Scientist: The target is a lactamase from the Parcubacteria group, possibly one domain of it, and the binder is a nanobody of 118 residues. Both are numbered straight along the chain.
Target sequence: MIITYHGGECLKFSQGDTTLVLNPHDKKSSFGGVRFGANVVAVSLHHPDFNATESITGNPFVIDTPGEYEVGEVGVRGYGILVNYDGEPRYNTIYQIHFEGINIVHLGALQDVDIDPKILGEFGDIDILILPIGGGDVLQVPAAAKLATKLEAHAVIPVHYDKAALTAFLKELDSAAQPLEKFTIKKKDLEALQGEVVVLSA
Starting nanobody: QVQLVESGGGLVQPGGSLRLSCVASGFTSSFYMLNWFRQAPGKEREFVAGVVTFDDETYYADSVKGRFTVSRDDAKNTVYLQMNSLKPEDTGVYYCKRTDYPQNIDLWGQGTQVTVSS

Predicted complex (target, then binder):
């Protein structure tokens, strides 16, 4: 599986003929627009920072609500949490994704470290945790670092940050991670990792 | 064709009550979020209260908590804002905003005026 980061909370996952995109940002967003092909698009939040599904080619299956979905080889579970984002309450979806035997959890626009225990109980053994760290309307660095440690994921991918937040997050987790252009991984290689911070360059 | 229409605004004395209605037409989804906002003259629009239908959760701004209540009548495709113990600072134009899933589209109503004055 190949993983790339495109700023904001936007990630692309690919294996063979299957491509999944999370949280494509719109041209109107401060993150700017993106343009990709995909089979599946998942949207955590109804906001231009997350929901530019119209810029995704290939007639993707769009997931933008909590629930359970099976699209080809991609399994998706969504869990809804109220957040305050860009001046108003919005419904954030945490996504749990099963792809290539890998269990991926993307927290979306989470802003509070206290996740409902019923939702936490559904995650199981997390291979890849994706979480916002940039503060403001999302988790701040101390809370994000605490949550990343608590969840005991094999790999941790920070998203939704500026340079200062990234530097502070790496320091908080005592990580020497260097930016990668892509993360190429198999399930077996992840099982050997414990709390490995993976920084993807946009 | 989709529409949101607010009604129930008016002039009321401090301590009084009003019930606002947000009537939706042309919507087919049972999965939505509806937020009430208000805007006083010369001020920015602010969140007041809302509901999300996925888990039937209601939520409120601190300034209105305990005084305002959101409710639904699905048969009438209507969301209500019951406003009790009204204060002069509650004066403004009240708007409803509805977000339907999975369409990812927001719609605003035109607003209804609430004036709290002796």
């Amino acid at each position: 599986m190949i993983i790339t980061y495109h700023g904001g909370e936007c990630l692309k996952f690919s294996q063979g003929d299957t491509t999944l995109v999370l949280n494509p940002h719109d041209k109107k967003s401060s993150f700017g627009g993106v343009r990709f092909g995909a089979n599946v698009v998942a949207v955590s939040l109804h906001h231009p920072d997350f929901n530019a599904t119209e810029s995704i080619t290939g007639n993707p299956f769009v997931i933008d609500t909590p629930g359970e979905y099976e699209v080809g080889e991609v399994g998706v579970r969504g869990y809804g949490i109220l957040v305050n984002y860009d001046g108003e309450p919005r419904y954030n979806t945490i996504y749990q994704i099963h792809f290539e035997g890998i269990n991926i959890v993307h927290l979306g626009a989470l802003q509070d470290v206290d996740i409902d225990p019923k939702i936490l109980g559904e995650f199981g053994d997390i291979d890849i945790l994706i979480l916002p760290i940039g503060g403001g309307d999302v988790l701040q660095v101390p809370a994000a670092a605490k949550l990343a440690t608590k969840l005991e994921a094999h790999a941790v991918i920070p998203v939704h940050y500026d340079k200062a937040a990234l530097t502070a997050f790496l320091k908080e987790l005592d990580s020497a991670a260097q930016p990668l252009e892509k993360f190429t991984i198999k399930k077996k290689d992840l099982e050997a990792l414990q709390g490995e911070v993976v920084v993807l360059s946009a | 064709q989709v529409q949101l229409v607010e009604s129930g605004g008016g002039l009321v004395q401090p301590g009084g009550s009003l019930r606002l209605s947000c009537v939706a037409s042309g919507f087919t989804s049972s999965f939505y979020m509806l937020n009430w906002f208000r805007q006083a003259p010369g001020k920015e629009r602010e969140f007041v209260a809302g509901v999300v239908t996925f888990d039937d959760e209601t939520y409120y701004a601190d300034s209105v908590k305990g005084r305002f209540t959101v409710s639904r009548d699905d048969a009438k495709n209507t969301v209500y804002l019951q406003m009790n113990s009204l204060k002069p600072e509650d004066t403004g134009v009240y708007y409803c905003k509805r977000t339907d899933y999975p369409q990812n589209i927001d719609l605003w109503g035109q607003g209804t005026q609430v004036t709290v004055s002796s």
What part of the target does the nanobody sit on?

Colleague: A patch made of strand residues L82, E88, P89, R90 and Y91, and loop residues H46, N51, D64, T65 and P66. A structure prediction model produced both the structures and the binding outcomes we discuss; none of it is measured.

Scientist: How does the starting nanobody cover that patch?

Colleague: Its CDR1 and CDR2 lie over the greasy and aromatic part: M33 on P89, R90 and Y91, F54 on T65, P66 and Y91, and Y59 on L82 and P89. N35 hydrogen-bonds to the backbone of P89, and D55 to Y91. In CDR3, K97 forms a salt bridge with target E88, while N104 and D106 hydrogen-bond to H46.

Scientist: Take the mutant Q103L/D106Y, both in CDR3. Q103 has no steady contact, and D106 holds H46. What happens?

Colleague: Computed binding goes down, so the start remains the running best. L103 gains a hydrogen bond from its own backbone to target D64, but Y106 touches nothing steadily and the backbone bond from N104 to H46 disappears. Losing polar contacts to H46 probably costs more than the new bond returns, though the two changes aren't separated.

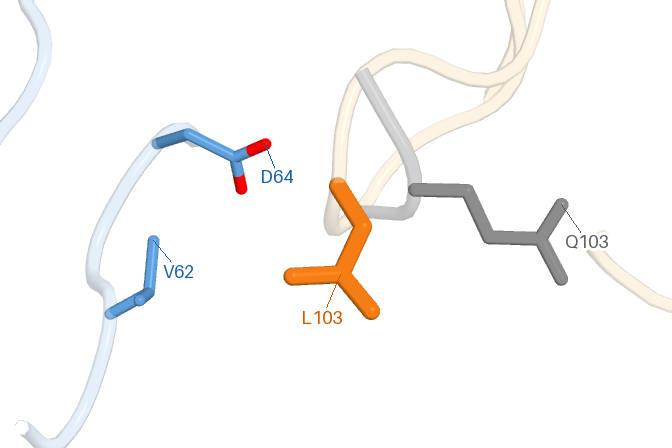
Q103L in close-up, with the old side chain in gray, the new one in orange and target residues V62 and D64 in blue. Throughout, dashed lines are the polar contacts of just the one model drawn; only those that persist from model to model count as bonds in the text.

Scientist: Next is E57L in CDR2. E57 lies against target L82. Does a leucine suit that spot?

Colleague: The calculation favors it, and E57L becomes the running best. L57 rests on the same L82, and the gain comes even though N104 again loses its backbone bond to H46. Presumably an uncharged, greasy side chain is more at ease against a leucine than a negative charge is.

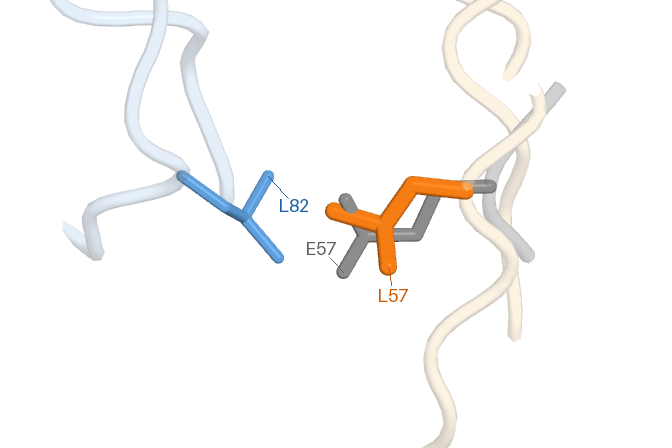
E57L in close-up beside target residue L82.

Scientist: On that background, F54G/L57M. F54 covers T65, P66 and Y91, and L57 covers L82. Can the loop spare the ring?

Colleague: The modelled interaction gets weaker, and the running best stays as it was. G54 makes no steady contact, while M57 still reaches L82. The binder's F31 moves onto T65, P66 and Y91, but that doesn't make up the difference. The likely reason is the missing bulk at position 54, although L57M came along with it.

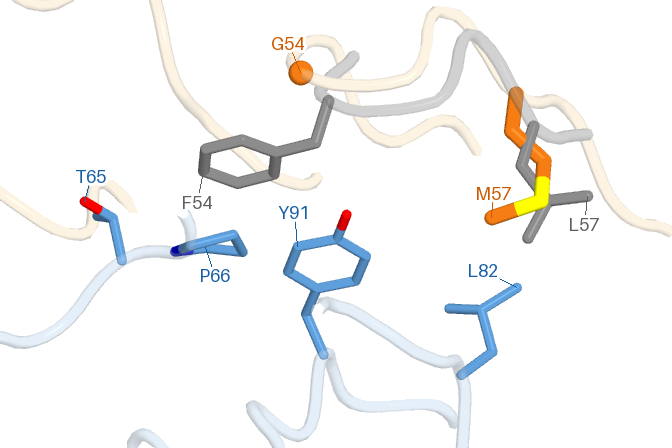
F54G and L57M in close-up, with target residues T65, P66, L82 and Y91.

Scientist: What about a milder change at 54 with a bolder one nearby, F54L/Y59R? Y59 packs against L82 and P89.

Colleague: Computed binding drops a long way, and the mutant is set aside. L54 keeps only P66. R59 still lies on L82 and P89, and adds hydrogen bonds to the backbone of L82 and to N84. Again F31 fills in over T65, P66 and Y91, while N104 loses its bond to N51. More contacts at 59 clearly don't guarantee a better prediction, but this pair can't say which change does the harm.

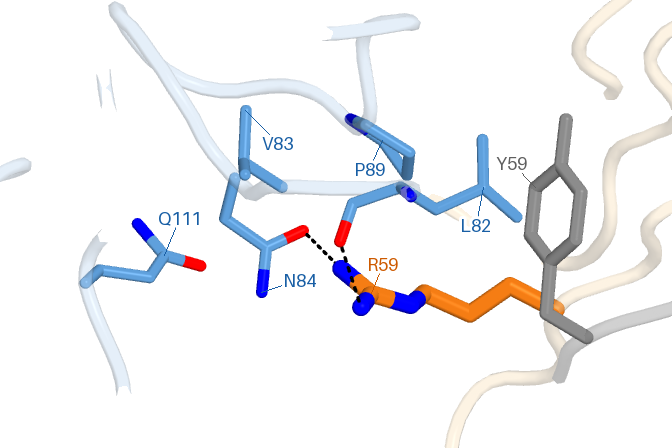
Y59R in close-up, with target residues L82, V83, N84, P89 and Q111.

Scientist: Then a single change in CDR1: M33I. M33 spans P89, R90 and Y91. Is isoleucine close enough?

Colleague: It isn't, by this calculation, which disfavors the mutant; the running best holds. I33 touches only Y91, though N104 regains its backbone bond to H46. Both side chains are greasy, so the difference is probably one of shape: methionine is longer and covers more of the strand.

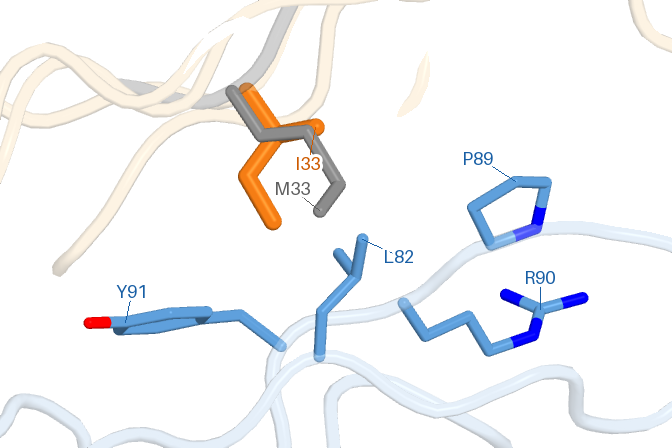
M33I in close-up, with target residues L82, P89, R90 and Y91.

Scientist: F54I/Y59K pairs the same two CDR2 positions as before. F54 still sits on T65, P66 and Y91, and Y59 on L82 and P89. How does it do?

Colleague: Predicted binding falls sharply, so nothing is carried forward. I54 keeps Y91 alone. K59 sits on N84 and P89 and lets go of L82, while M33 slides from Y91 to L82. A positive charge probably fits this greasy spot poorly, but the change at 54 may contribute.

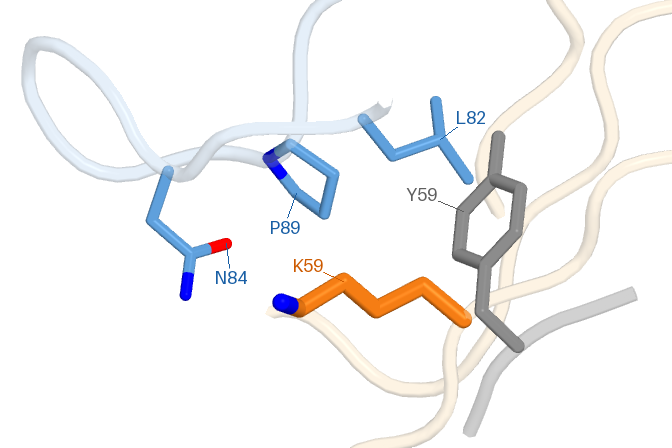
Y59K in close-up, with target residues L82, N84 and P89.

Scientist: N35W is next. N35 hydrogen-bonds to the backbone of P89. What does a large aromatic do there?

Colleague: The modelled interaction gets much weaker, and the model no longer settles on a reliable placement for the complex. The mutant is dropped. With no dependable contacts to read, the best guess is size: tryptophan is far bulkier than asparagine and can't easily take its place.

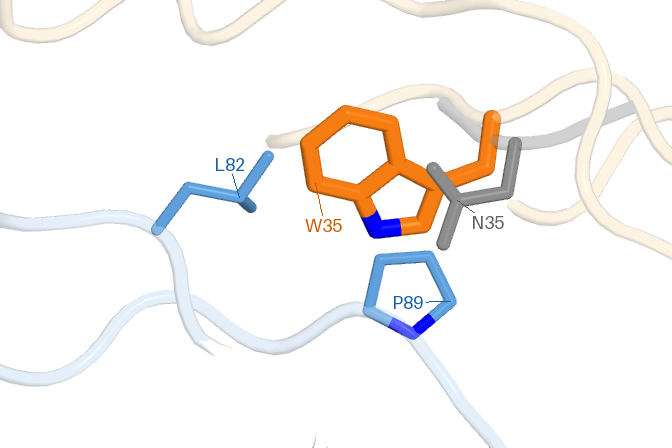
N35W in close-up, with target residues L82 and P89.

Scientist: And N104D in CDR3? N104 packs on H46 and hydrogen-bonds to both H46 and N51.

Colleague: Computed binding is essentially unchanged, so the running best is kept. D104 makes the same contacts with H46 and N51. The two side chains are similar in size and both polar, which probably explains the tie.

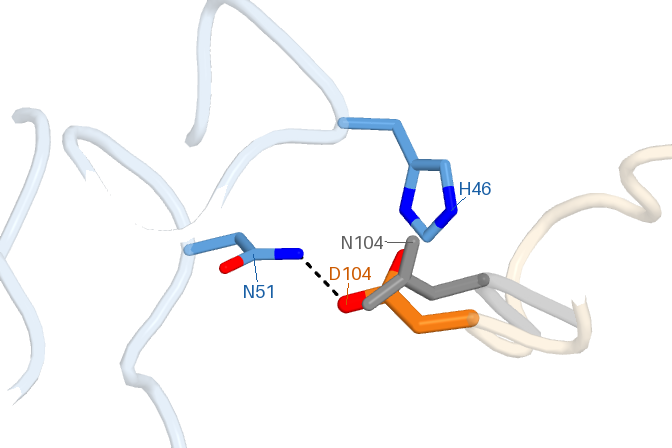
N104D in close-up, with target residues H46 and N51.

Scientist: Now M33S/N104V, which puts a small polar residue at 33 and a greasy one at 104. M33 lies on P89, R90 and Y91; N104 binds H46 and N51. The result?

Colleague: A large drop in predicted binding, and the running best stands. S33 has no steady contact, and V104 packs on H46 but can't form the side-chain hydrogen bonds. N35 picks up a bond to E88 and D55 packs on Y91, without rescuing the mutant. Lost greasy cover at 33 and lost polarity at 104 are both plausible causes, and they can't be told apart here.

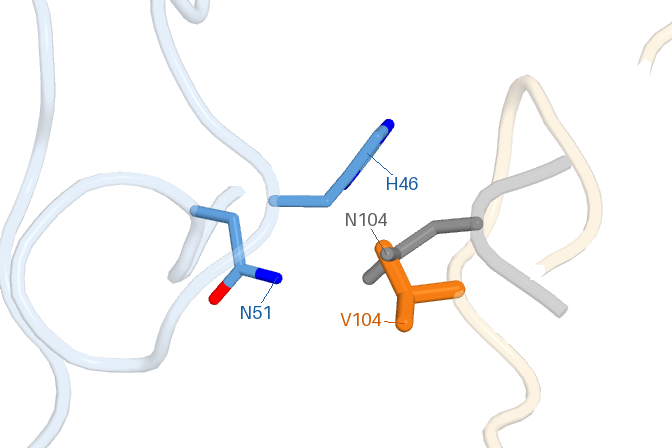
N104V in close-up, with target residues H46 and N51.

Scientist: Y59R alone would help untangle the earlier pair. Y59 packs on L82 and P89. What does the change do without a partner?

Colleague: On its own it is strongly disfavored by the calculation, so Y59 stays in the running best. R59 again packs on L82 and P89 and bonds to N84 and the backbone of L82. D106 even regains H46. Against that, M33 shifts from Y91 to L82, and N104 loses N51. So arginine is enough for a large predicted loss, probably because its charge sits poorly against greasy neighbors.

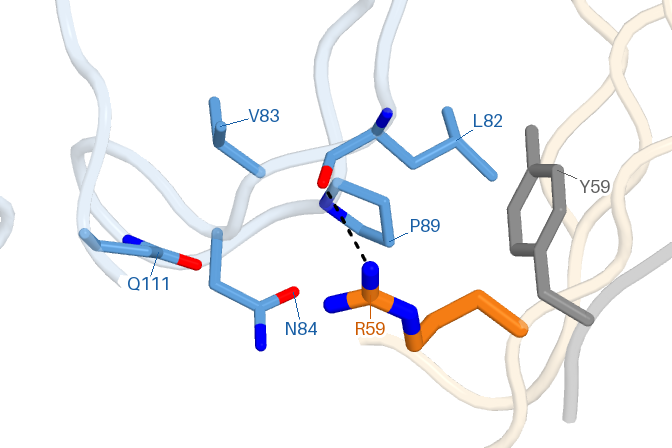
Y59R as a single change in close-up, with target residues L82, V83, N84, P89 and Q111.

Scientist: F54Y/L57K keeps a ring at 54 and puts a charge at 57. F54 covers T65, P66 and Y91, and L57 covers L82. Which way does it go?

Colleague: Neither; predicted binding stays about level, and the running best is retained. Y54 remains on P66 and Y91. K57 has no steady contact, and D106 regains its bond to H46. Keeping an aromatic at 54 may be what holds the mutant level, but a small gain and a small loss could also be cancelling.

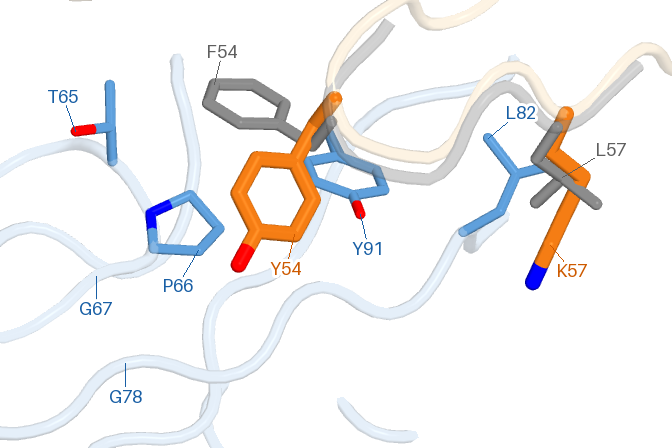
F54Y and L57K in close-up, with target residues T65, P66, G67, G78, L82 and Y91.

Scientist: Then F31N/Y101W. In the running best F31 has no steady contact, and Y101 packs on H46 and T65. Does a larger ring at 101 matter?

Colleague: Computed binding goes up, and this mutant is the new running best. W101 packs on D64, T65 and Y91 and hydrogen-bonds to the backbone of D64. N31 touches nothing steadily. The contacts point to the broad aromatic surface of tryptophan, but F31N was never tried alone, so its share is unknown.

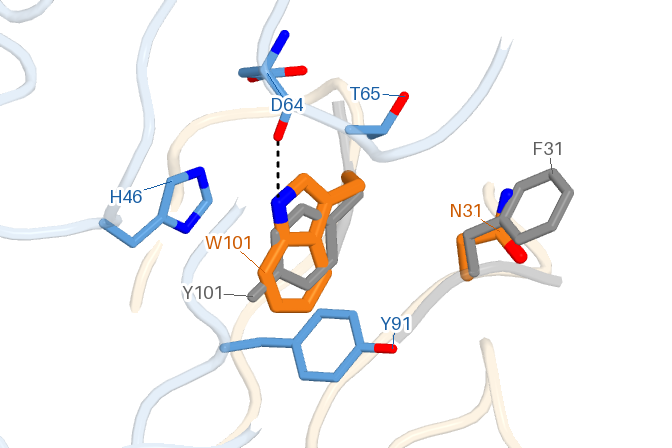
Y101W and F31N in close-up, with target residues H46, D64, T65 and Y91.

Scientist: From there, M33E/W101H. M33 covers P89, R90 and Y91; W101 has the contacts you just listed. What is the outcome?

Colleague: The modelled interaction weakens greatly, and the changes are rejected. E33 only grazes Y91. H101 still packs on D64 and T65 and bonds to D64, but no longer reaches Y91, and L57 swaps L82 for Y91. The likely cause is the loss of greasy and aromatic cover, with the two positions' shares unresolved.

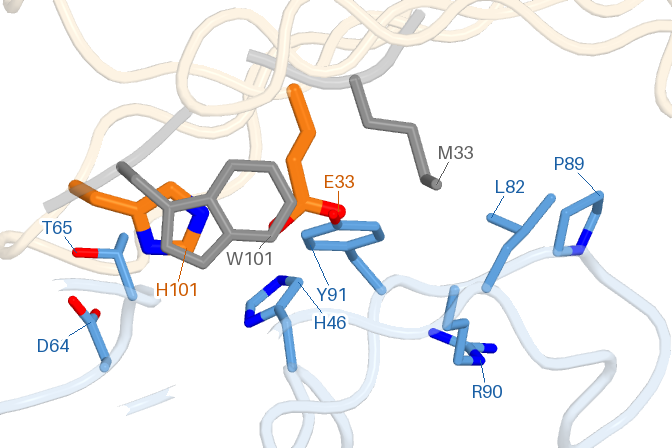
W101H and M33E in close-up, with target residues H46, D64, T65, L82, P89, R90 and Y91.

Scientist: P102E/Q103L sits at the tip of CDR3. P102 has only a slight contact with D64, and Q103 has none that is steady. Does anything change?

Colleague: Yes, the calculation favors the pair, which becomes the running best. Yet neither E102 nor L103 makes a steady contact. The one new feature is K97 packing on E88, where it already had a salt bridge. The contacts don't really explain the gain.

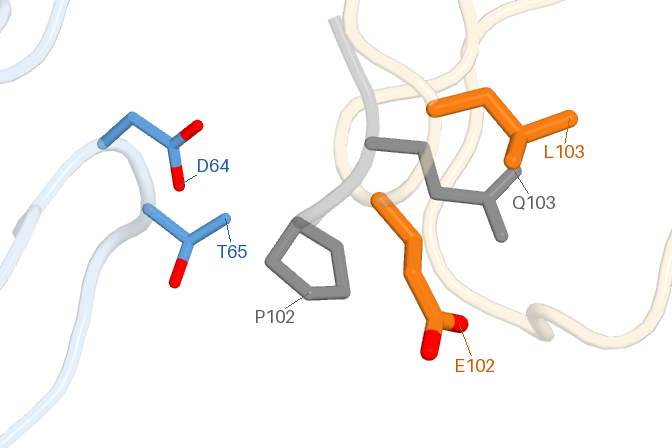
P102E and Q103L in close-up, with target residues D64 and T65.

Scientist: And D55V/N104D? D55 hydrogen-bonds to Y91 and packs on it, and N104 bonds to H46.

Colleague: Computed binding goes down, and the running best is unchanged. V55 still packs on Y91 but can't make the hydrogen bond. D104 bonds to H46 and N51, but now lies near the target's E54, another negative charge. M33 loses Y91 and L57 loses L82. Since N104D alone was level on an earlier background, the lost D55 bond is a reasonable suspect, not a proven one.

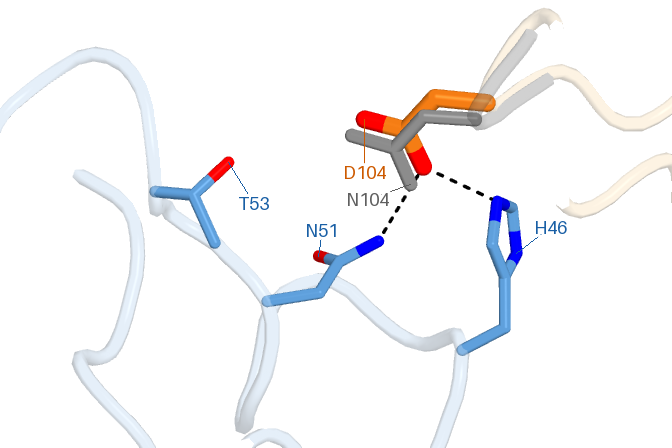
N104D in close-up, with target residues H46, N51 and T53.

Scientist: So where does the running best end up?

Colleague: It carries F31N, E57L, Y101W, P102E and Q103L, and its predicted binding is far stronger than the start's. The model is confident of the interface, though whether it binds in reality is unknown.
Best design: QVQLVESGGGLVQPGGSLRLSCVASGFTSSNYMLNWFRQAPGKEREFVAGVVTFDDLTYYADSVKGRFTVSRDDAKNTVYLQMNSLKPEDTGVYYCKRTDWELNIDLWGQGTQVTVSS

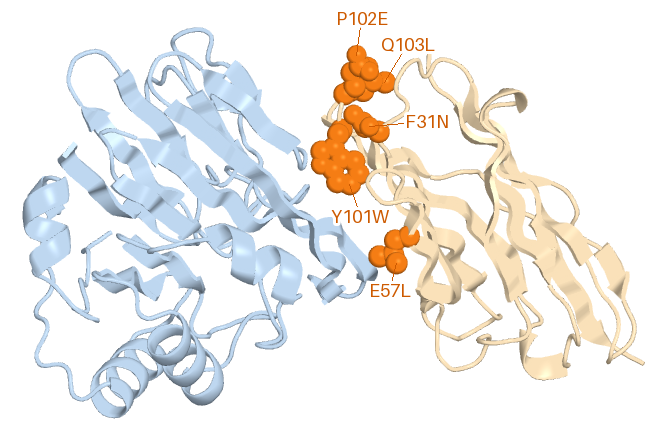
The whole final complex, with the target in pale blue, the binder in pale orange and the side chains that differ from the start as orange spheres.

Scientist: What, then, does this target want from a binder?

Colleague: The predictions favor greasy and aromatic cover over L82, P89 and Y91, with polar groups at the edges. At 33, keep methionine: isoleucine alone loses ground, and serine and glutamate appear only in mutants that fall far. At 54, keep an aromatic ring; glycine, leucine and isoleucine all sit in weaker mutants, though each had a partner. At 59, keep tyrosine and avoid positive charge, since arginine fails even alone.

Scientist: And the remaining positions?

Colleague: At 57, leucine is favored over glutamate, but lysine held level alongside F54Y, so contact with L82 isn't essential. At 35, keep the small polar asparagine and avoid tryptophan's bulk. At 101, a broad aromatic such as tryptophan looks best across D64, T65 and Y91. At 104, use a polar side chain that can bond to H46; asparagine is the safer choice, as aspartate can end up near E54. Keep D55 for Y91 and K97 for E88, remembering that D55 was tested only in a pair and K97 not at all. Finally, don't judge a change by its contact count: Y59R adds hydrogen bonds and still loses badly in the prediction.